# Mutating a minibinder against an aldo/keto reductase

The target is an aldo/keto reductase from Actinomycetes.

Target sequence: MTVGLELPHVPVPLAPLVLGTMTFGDTADRSTAAAMVDAALDAGITGVDTANGYAGGESERILAELLPGRRERVVLATKAGIPHPDQGEHAPLSGKGLRAALDGSLKRLGTDHVDLFYLHASAVPPVSSQGTATSPS

Starting binder: LPNRPRLRLHLIPDKNGRITVLLEAIRPNSDPRGLDIEVERDPSGKIRIRVRPNEDGDRVRVRVRR

Computed backbone of the complex, before any changes:
């Protein structure tokens, strides 16, 4: 199955939703997070987005428990670039800092790769943004 | 297709089992209009998400039901 499978029968093709996991390990406990992942996959959402800073790494740890057996159905993204213990003495945006952050994320996620790795830099939201909420960091 | 909106769907539960839905545009020019998103949570805590086109086309519609 193609990664990023768009919703069948949607006239606006290929506008993929990704599941954000900012609440995993915070307001969404493990069983609630499991229900959210199950619901997203059942709805044809194949993107899952997390970050090394979400709930101090608990979002990534919870995903490690929820993705076995279906890892290949998921486009998995994580982020780094905000200070995190994994980079030790390396600057968070240095090549060594980002590599150390990625290594820590892969350990918590229990996988040997992610499909996308983002820089978790603070950015001014565009004036024309569609939502009323600010982007989570 | 020149604009492929990418939307991040956040489900934010509270202690009473209600879910607030937050849609975040990931890219500039992401346009969520033309989508209906329904989120249900039954009494056992199971969650269902349904995404379908909407004919209005000028907004995203989000509905939370039990």
């Amino acid at each position: 199955m193609t990664v990023g499978l768009e919703l069948p029968h949607v006239p606006v093709p290929l506008a993929p939703l990704v599941l954000g996991t900012m609440t995993f390990g915070d307001t969404a406990d493990r069983s609630t997070a499991a229900a959210m992942v199950d619901a997203a996959l059942d709805a044809g959402i194949t993107g899952v987005d997390t970050a090394n800073g979400y709930a101090g790494g608990e979002s990534e740890r919870i995903l490690a428990e929820l993705l076995p057996g279906r890892r290949e159905r998921v486009v998995l993204a994580t982020k780094a670039g905000i200070p995190h213990p994994d980079q030790g003495e390396h600057a968070p945006l240095s090549g060594k800092g980002l590599r150390a952050a990625l290594d820590g994320s892969l350990k918590r996620l229990g996988t040997d790769h992610v499909d996308l790795f983002y820089l978790h830099a603070s950015a001014v939201p565009p004036v024309s943004s569609q939502g009323t909420a600010t982007s989570p960091s | 297709l020149p604009n492929r909106p990418r939307l991040r769907l956040h489900l934010i539960p509270d202690k009473n089992g209600r879910i607030t839905v937050l849609l975040e545009a990931i890219r500039p020019n992401s346009d969520p209009r033309g989508l209906d998103i329904e989120v249900e949570r039954d009494p056992s805590g199971k969650i269902r998400i349904r995404v379908r086109p909407n004919e209005d086309g000028d907004r995203v519609r989000v509905r939370v039901r039990r």

All structures and binding effects here are computed, not measured.

## The binder's opening loop and first strand

Is binding lost on mutating binder leucine 1 to phenylalanine?

Prediction: No, it is preserved. Neither side chain makes lasting contact with the target from this loop. The starting binder remains the reference, the best design so far, from which each mutant is made.

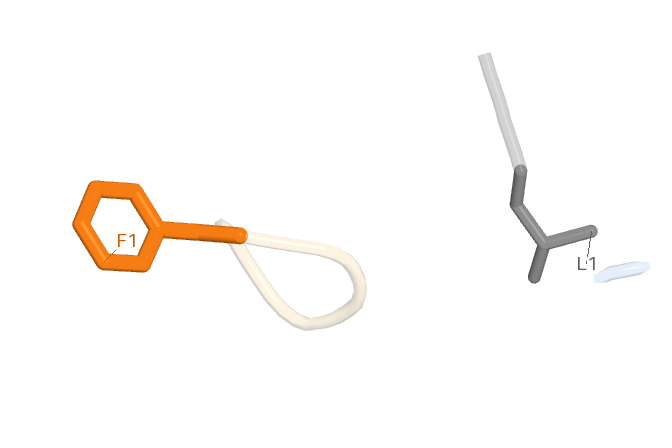
Leucine 1 to phenylalanine, old side chain gray and new orange, with no target residue (blue elsewhere) near enough to draw. Here and below, any dashes link polar atoms that lie close in one sampled model; the text counts only contacts that most of the models share.

Does binding survive mutating arginine 4 to leucine and isoleucine 19 to leucine?

Prediction: Yes, and it improves. Neither original residue holds a steady contact. In a shifted pose, loop residue Leu4 grazes target Leu14 and Leu116, while second-strand Leu19 grazes target Met36. These hydrophobic touches may help, but neither mutation can be credited alone. Both enter the reference.

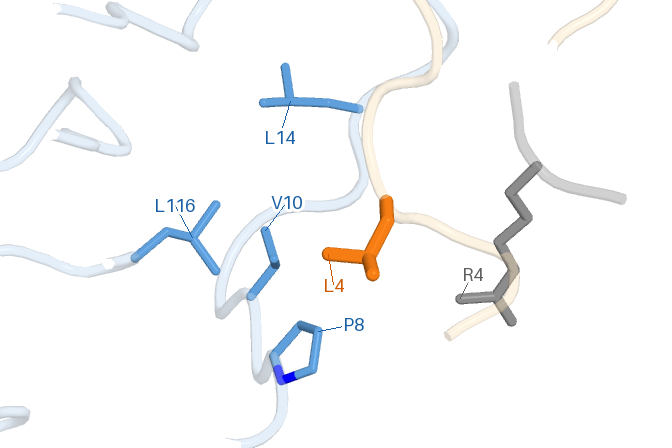
Arginine 4 to leucine, with target Pro8, Val10, Leu14 and Leu116.

Will proline 13 to isoleucine let the binder engage the target more strongly?

Prediction: No, about as strongly. First-strand Pro13 lies against target Thr23, Thr27, Ala28 and Met36, with a backbone hydrogen bond to Thr27. Isoleucine keeps only Met36, the pose moves, and binder Arg41 loses its hydrogen bond to target Thr32. The contacts do not explain this tolerance. Proline stays.

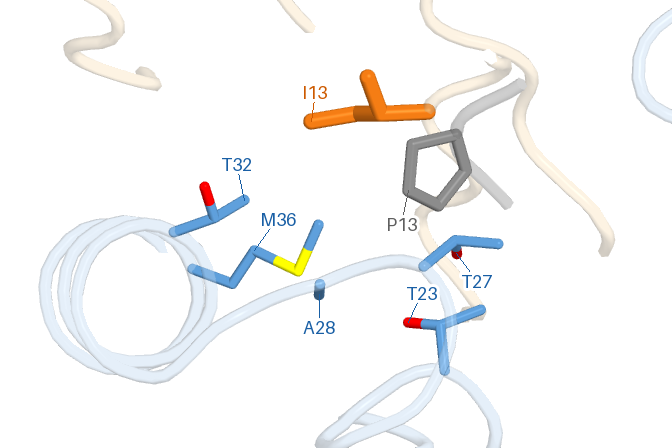
Proline 13 to isoleucine, with target Thr23, Thr27, Ala28 and Met36.

## The binder's other strands

Does combining leucine 23 to phenylalanine with leucine 35 to lysine make the association less stable?

Prediction: Yes, it becomes less stable. The binder shifts, and second-strand Phe23 rests on target Leu17, which leucine only brushes. On the third strand, lysine gives up Leu35's packing against target Pro16. That loss may outweigh the gain, though the mutations are not tested separately. Neither is kept.

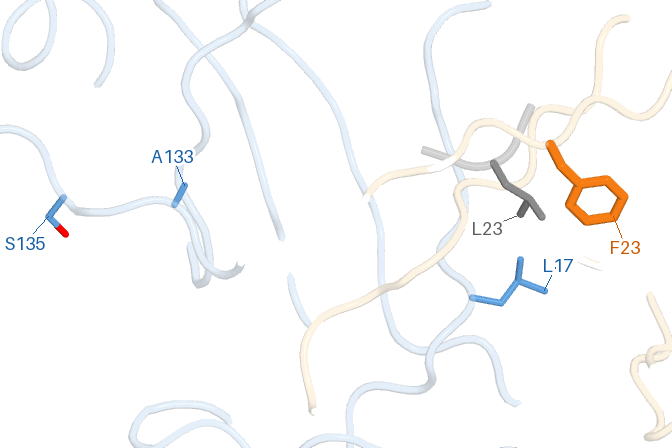
Leucine 23 to phenylalanine, with target Leu17, Ala133 and Ser135.

How does valine 62 to leucine affect affinity?

Prediction: There is no discernible effect. Although the pose changes, neither residue engages the target steadily from the fifth strand. The reference stands.

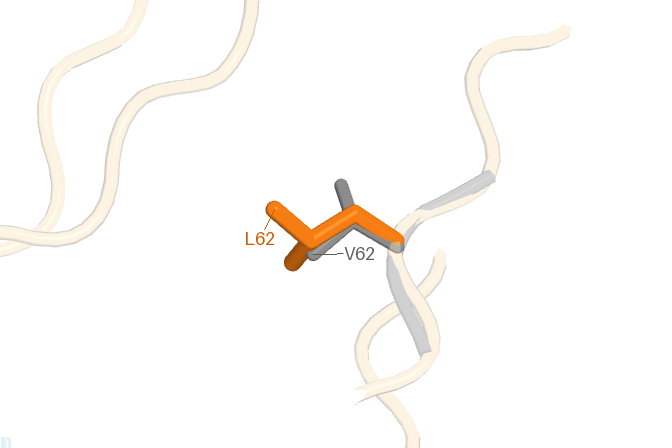
Valine 62 to leucine, with no target residue within drawing range.

Is binding lost with isoleucine 47 to lysine?

Prediction: Yes, it declines sharply. Fourth-strand Ile47 sits against Ala35, Met36 and Ala39 on a target helix. The mutant cannot be placed reliably, so its contacts are unknown, but this nonpolar surface probably offers nothing to compensate a buried charge. Isoleucine stays.

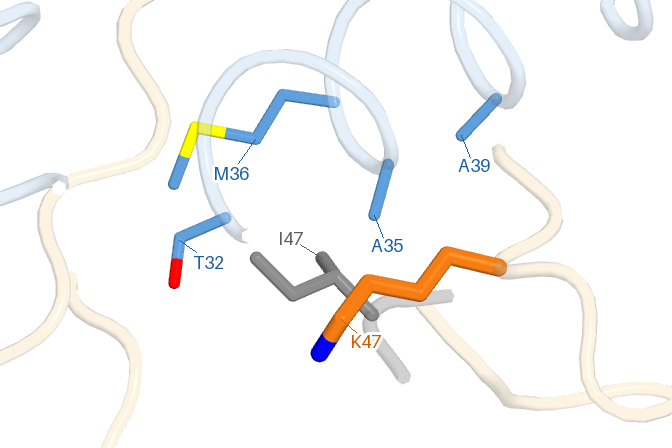
Isoleucine 47 to lysine, with target Thr32, Ala35, Met36 and Ala39.

Does binding survive valine 51 to phenylalanine intact?

Prediction: Yes, and it improves. From the fourth strand, valine reaches only target Leu17, whereas phenylalanine also reaches Ala15, Pro16, Ala43 and Ile45. The ring plausibly fills a hydrophobic space too large for valine. As the pose adjusts, binder Pro5 meets target Leu14, and target Val18 gains binder Ile26 while losing Arg8. Phe51 joins the reference.

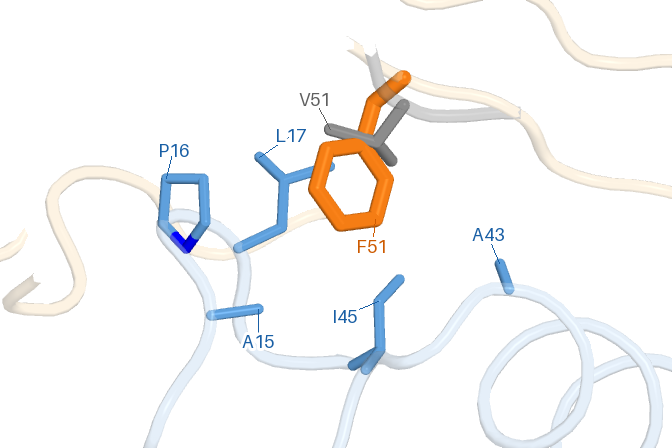
Valine 51 to phenylalanine, with target Ala15, Pro16, Leu17, Ala43 and Ile45.

## The paired strand and the loop before it

Will arginine 8 to methionine, together with proline 13 to asparagine, let the binder engage more strongly?

Prediction: No, less strongly. Methionine keeps arginine's packing against target Gly20 and Asp49 but cannot form its salt bridge to Asp49. Asn13 exchanges target Thr27, Ala28 and Met36 for Thr32. Binder Ile12 also leaves target Thr23, and Arg41 loses its bond to Thr32. Either mutation could be responsible, and both are dropped.

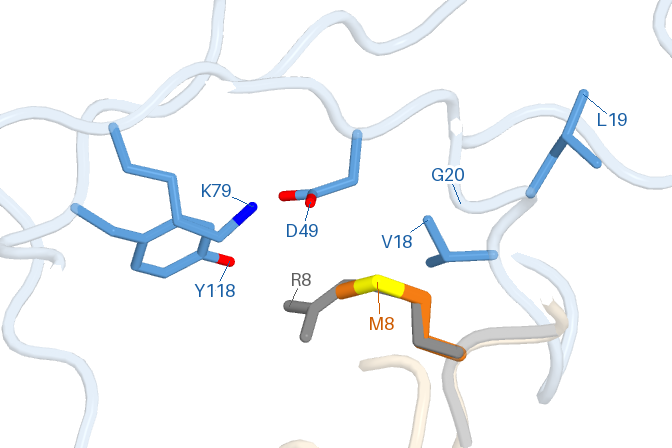
Arginine 8 to methionine, with target Gly20, Asp49 and Lys79.

Does proline 5 to serine destabilize the association?

Prediction: Yes, it becomes less stable. Pro5 nestles against target Leu14 and Val18, while serine merely skims Pro16. In the shifted pose, binder Arg6 gains target Leu14 but loses its backbone hydrogen bond with Pro16, and Phe51 leaves target Ala15. Proline's rigid ring may help position the loop in this reference, and it stays.

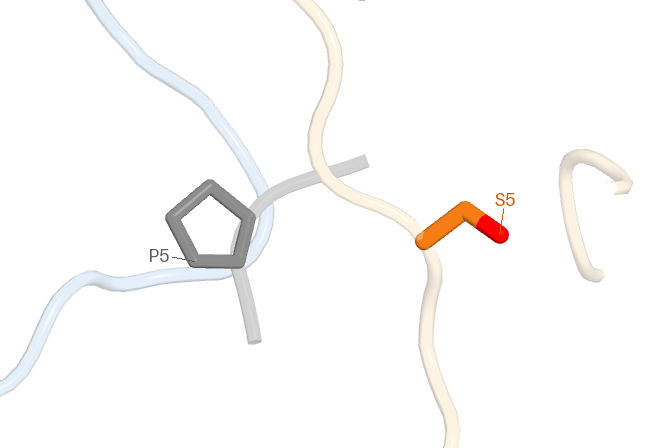
Proline 5 to serine, with no target residue near enough to show.

What does leucine 11 to phenylalanine do to affinity?

Prediction: Affinity falls steeply. Like leucine, phenylalanine contacts target Met36 and makes a backbone hydrogen bond to Thr23, and it adds target Leu19. However, binder Ile12 and Arg41 lose their hold on target Thr23 and Thr32, respectively. The ring may be too bulky for its neighbours to settle, though the contacts hardly explain so large a drop. Leucine stays.

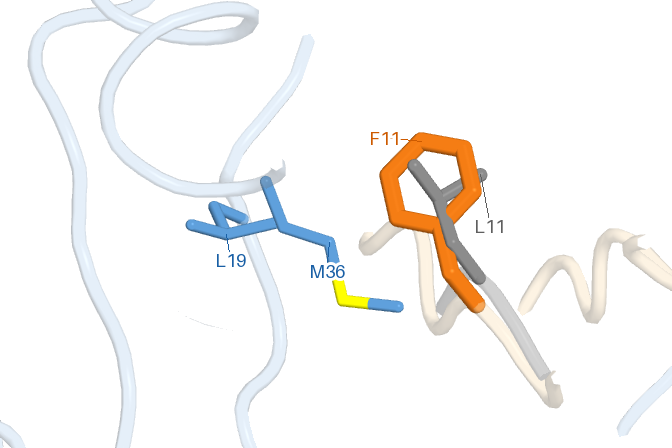
Leucine 11 to phenylalanine, with target Leu19 and Met36.

Is binding lost with proline 5 to asparagine?

Prediction: Yes, it declines. Asparagine trades proline's packing against target Leu14 and Val18 for a faint touch on Pro16. Binder Arg6 again shifts onto Leu14 and loses its backbone bond, suggesting the same loop disturbance as with serine. The reference is unchanged.

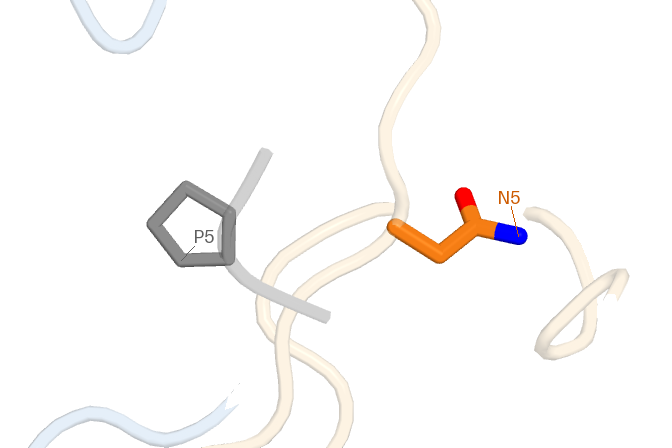
Proline 5 to asparagine, with no target residue close enough to appear.

Does binding survive leucine 11 to tyrosine intact?

Prediction: No, it weakens greatly. No dependable pose emerges to compare with leucine's contacts at target Thr23 and Met36. Both aromatic replacements fare badly, which points to size or shape more than to tyrosine's hydroxyl. Leucine is retained.

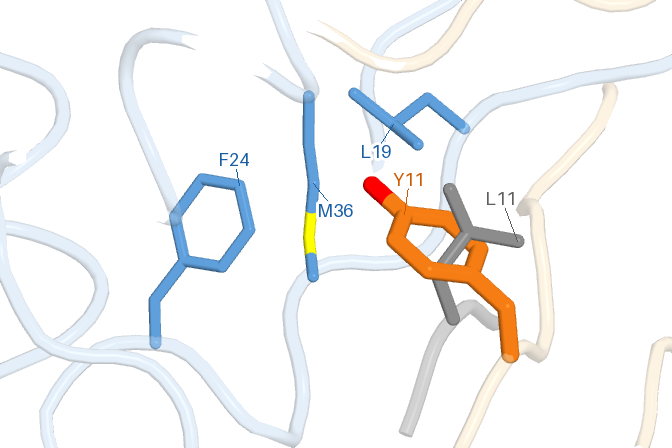
Leucine 11 to tyrosine, overlaid on the reference pose, with target Leu19, Phe24 and Met36.

Will asparagine 3 to glutamate let the binder engage more strongly?

Prediction: No, about as strongly. Asparagine brushes target Leu14 and Ala15, and glutamate brushes only Leu14. So loosely held, the new charge can probably remain in water. It is not adopted.

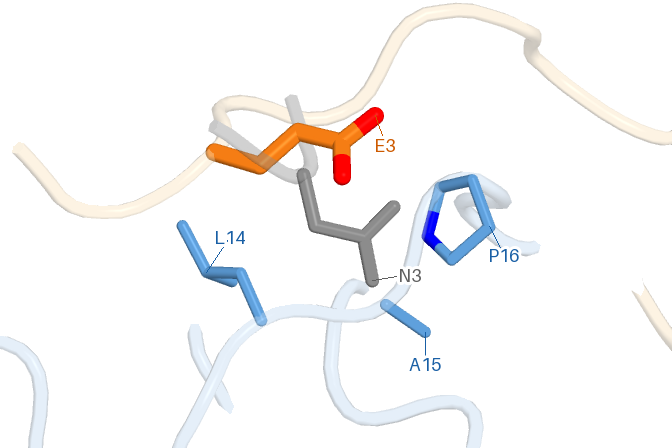
Asparagine 3 to glutamate, with target Leu14, Ala15 and Pro16.

Does proline 5 to leucine make the association less stable?

Prediction: Yes, stability drops. Leucine also abandons target Leu14 and Val18 and only grazes Pro16, while binder Arg6 and Phe51 change contacts as they do with serine. Hydrophobicity alone apparently cannot replace proline's shape, and the mutant is set aside.

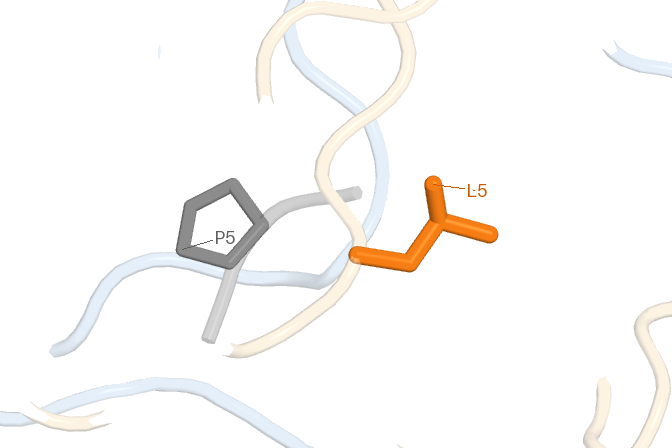
Proline 5 to leucine, with no target residue within drawing range.

How does arginine 8 to asparagine affect affinity?

Prediction: There is no discernible effect. Asparagine still lies against target Gly20 and Asp49, replaces the salt bridge with a hydrogen bond to Asp49, and removes a positive charge near target Lys79. These changes may balance. The pose also shifts, costing binder Pro5 its packing and Arg6 its backbone bond, so those contacts are not always decisive. Arginine stays.

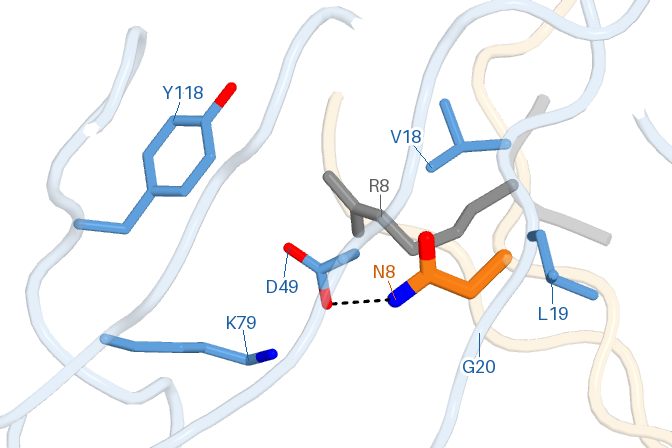
Arginine 8 to asparagine, with target Gly20, Asp49 and Lys79.

## Around target Met22 and the stretch from Leu14 to Val18

Is binding lost on mutating binder leucine 22 to glutamate?

Prediction: No, it is gained. Second-strand Leu22 only just reaches target Met22, and glutamate makes no persistent contact, so the contacts leave the gain unexplained. Glu22 enters the reference.

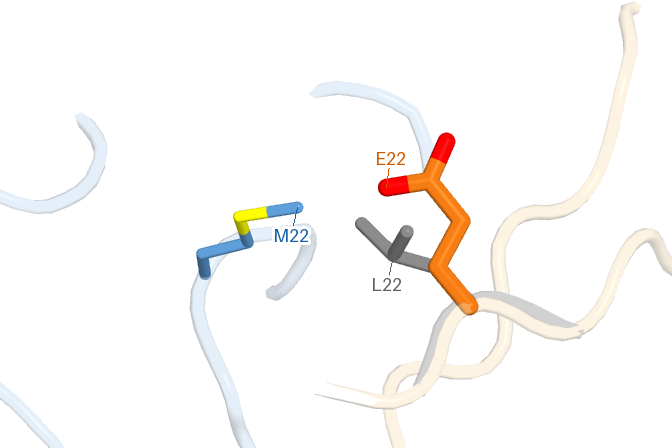
Leucine 22 to glutamate, with target Met22.

With Glu22 in place, does binding survive proline 5 to serine intact?

Prediction: Yes, essentially intact. Proline's packing against target Leu14 and Val18 gives way to light touches on Pro16, Leu17 and Val18. The pose shifts, but this time no contact elsewhere is lost. Proline's advantage therefore seems to depend on the rest of the binder. Serine is not carried forward.

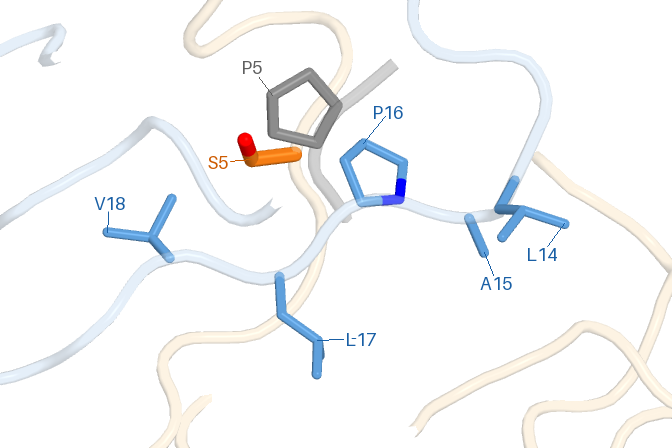
Proline 5 to serine, with target Leu14 through Val18.

Will asparagine 3 to leucine let the binder engage more strongly?

Prediction: No, about as strongly. In this reference, Asn3 rests against target Ala15 and Pro16. Leucine only skims target Leu14, but binder Leu4 picks up target Leu5, perhaps compensating. Asparagine stays.

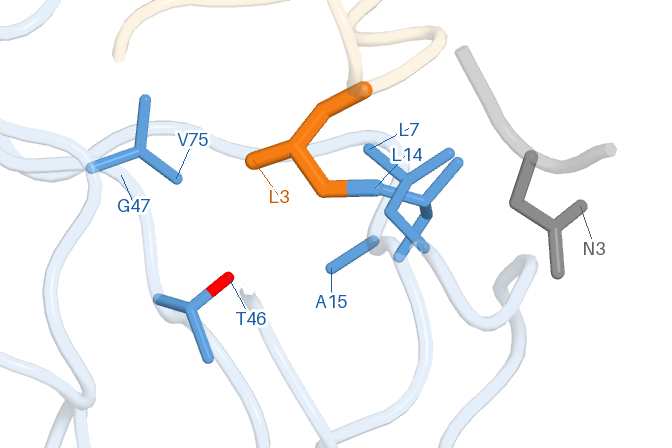
Asparagine 3 to leucine, with target Leu7, Leu14 and Ala15.

Does reverting phenylalanine 51 to valine make the association less stable?

Prediction: Yes, it becomes less stable. Phenylalanine spans target Pro16, Leu17, Ala43 and Ile45, while valine retains only Leu17. Binder Ile26 also loses target Val18, and binder Ile49 loses target Ile45. This supports the idea that the ring fills space and helps seat other residues. Phe51 stays.

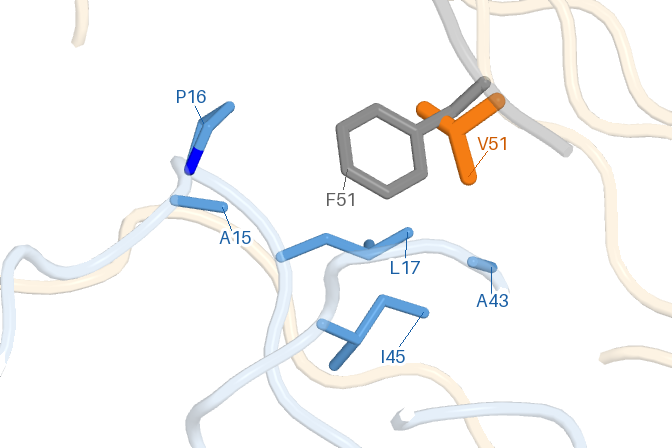
Phenylalanine 51 to valine, with target Pro16, Leu17, Ala43 and Ile45.

## The whole interface

The best design carries arginine 4 to leucine, isoleucine 19 to leucine, leucine 22 to glutamate and valine 51 to phenylalanine. It is predicted to bind far better than the starting binder, with a confidently modelled interface.

Final binder: LPNLPRLRLHLIPDKNGRLTVELEAIRPNSDPRGLDIEVERDPSGKIRIRFRPNEDGDRVRVRVRR

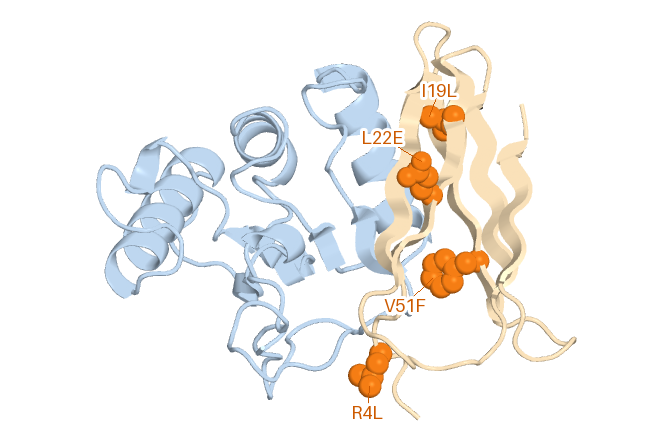
The final complex, target pale blue and binder pale orange, with side chains that differ from the start as orange spheres.

The predictions favor a binder whose first strand pairs with the target backbone. Binder Arg6, Leu7 and Leu9 hydrogen-bond along target Pro16, Val18 and Gly20, and the backbone of Leu11 continues the seam to target Thr23.

Beside that seam, they favor hydrophobic side chains sized to their sites. Binder Ile47 and Ile49 cover the target helix from Ala35 to Ala43, and Leu35 and Ile37 meet target Leu17. Phenylalanine outperforms valine at position 51, whereas position 11, against target Met36, strongly prefers leucine to either aromatic residue tried.

At position 8, arginine and asparagine serve about equally as polar partners for target Asp49. Proline is the safest choice at 5, although serine matches it alongside Glu22. Glutamate at 22 and the leucine pair at 4 and 19 are favored despite little or no direct contact, while positions 1, 3, 13 and 62 tolerate the single mutations tried.

Above all, the predictions argue against lysine at 47 and aromatic rings at 11. They also disfavor Phe23 paired with Lys35, and Met8 paired with Asn13.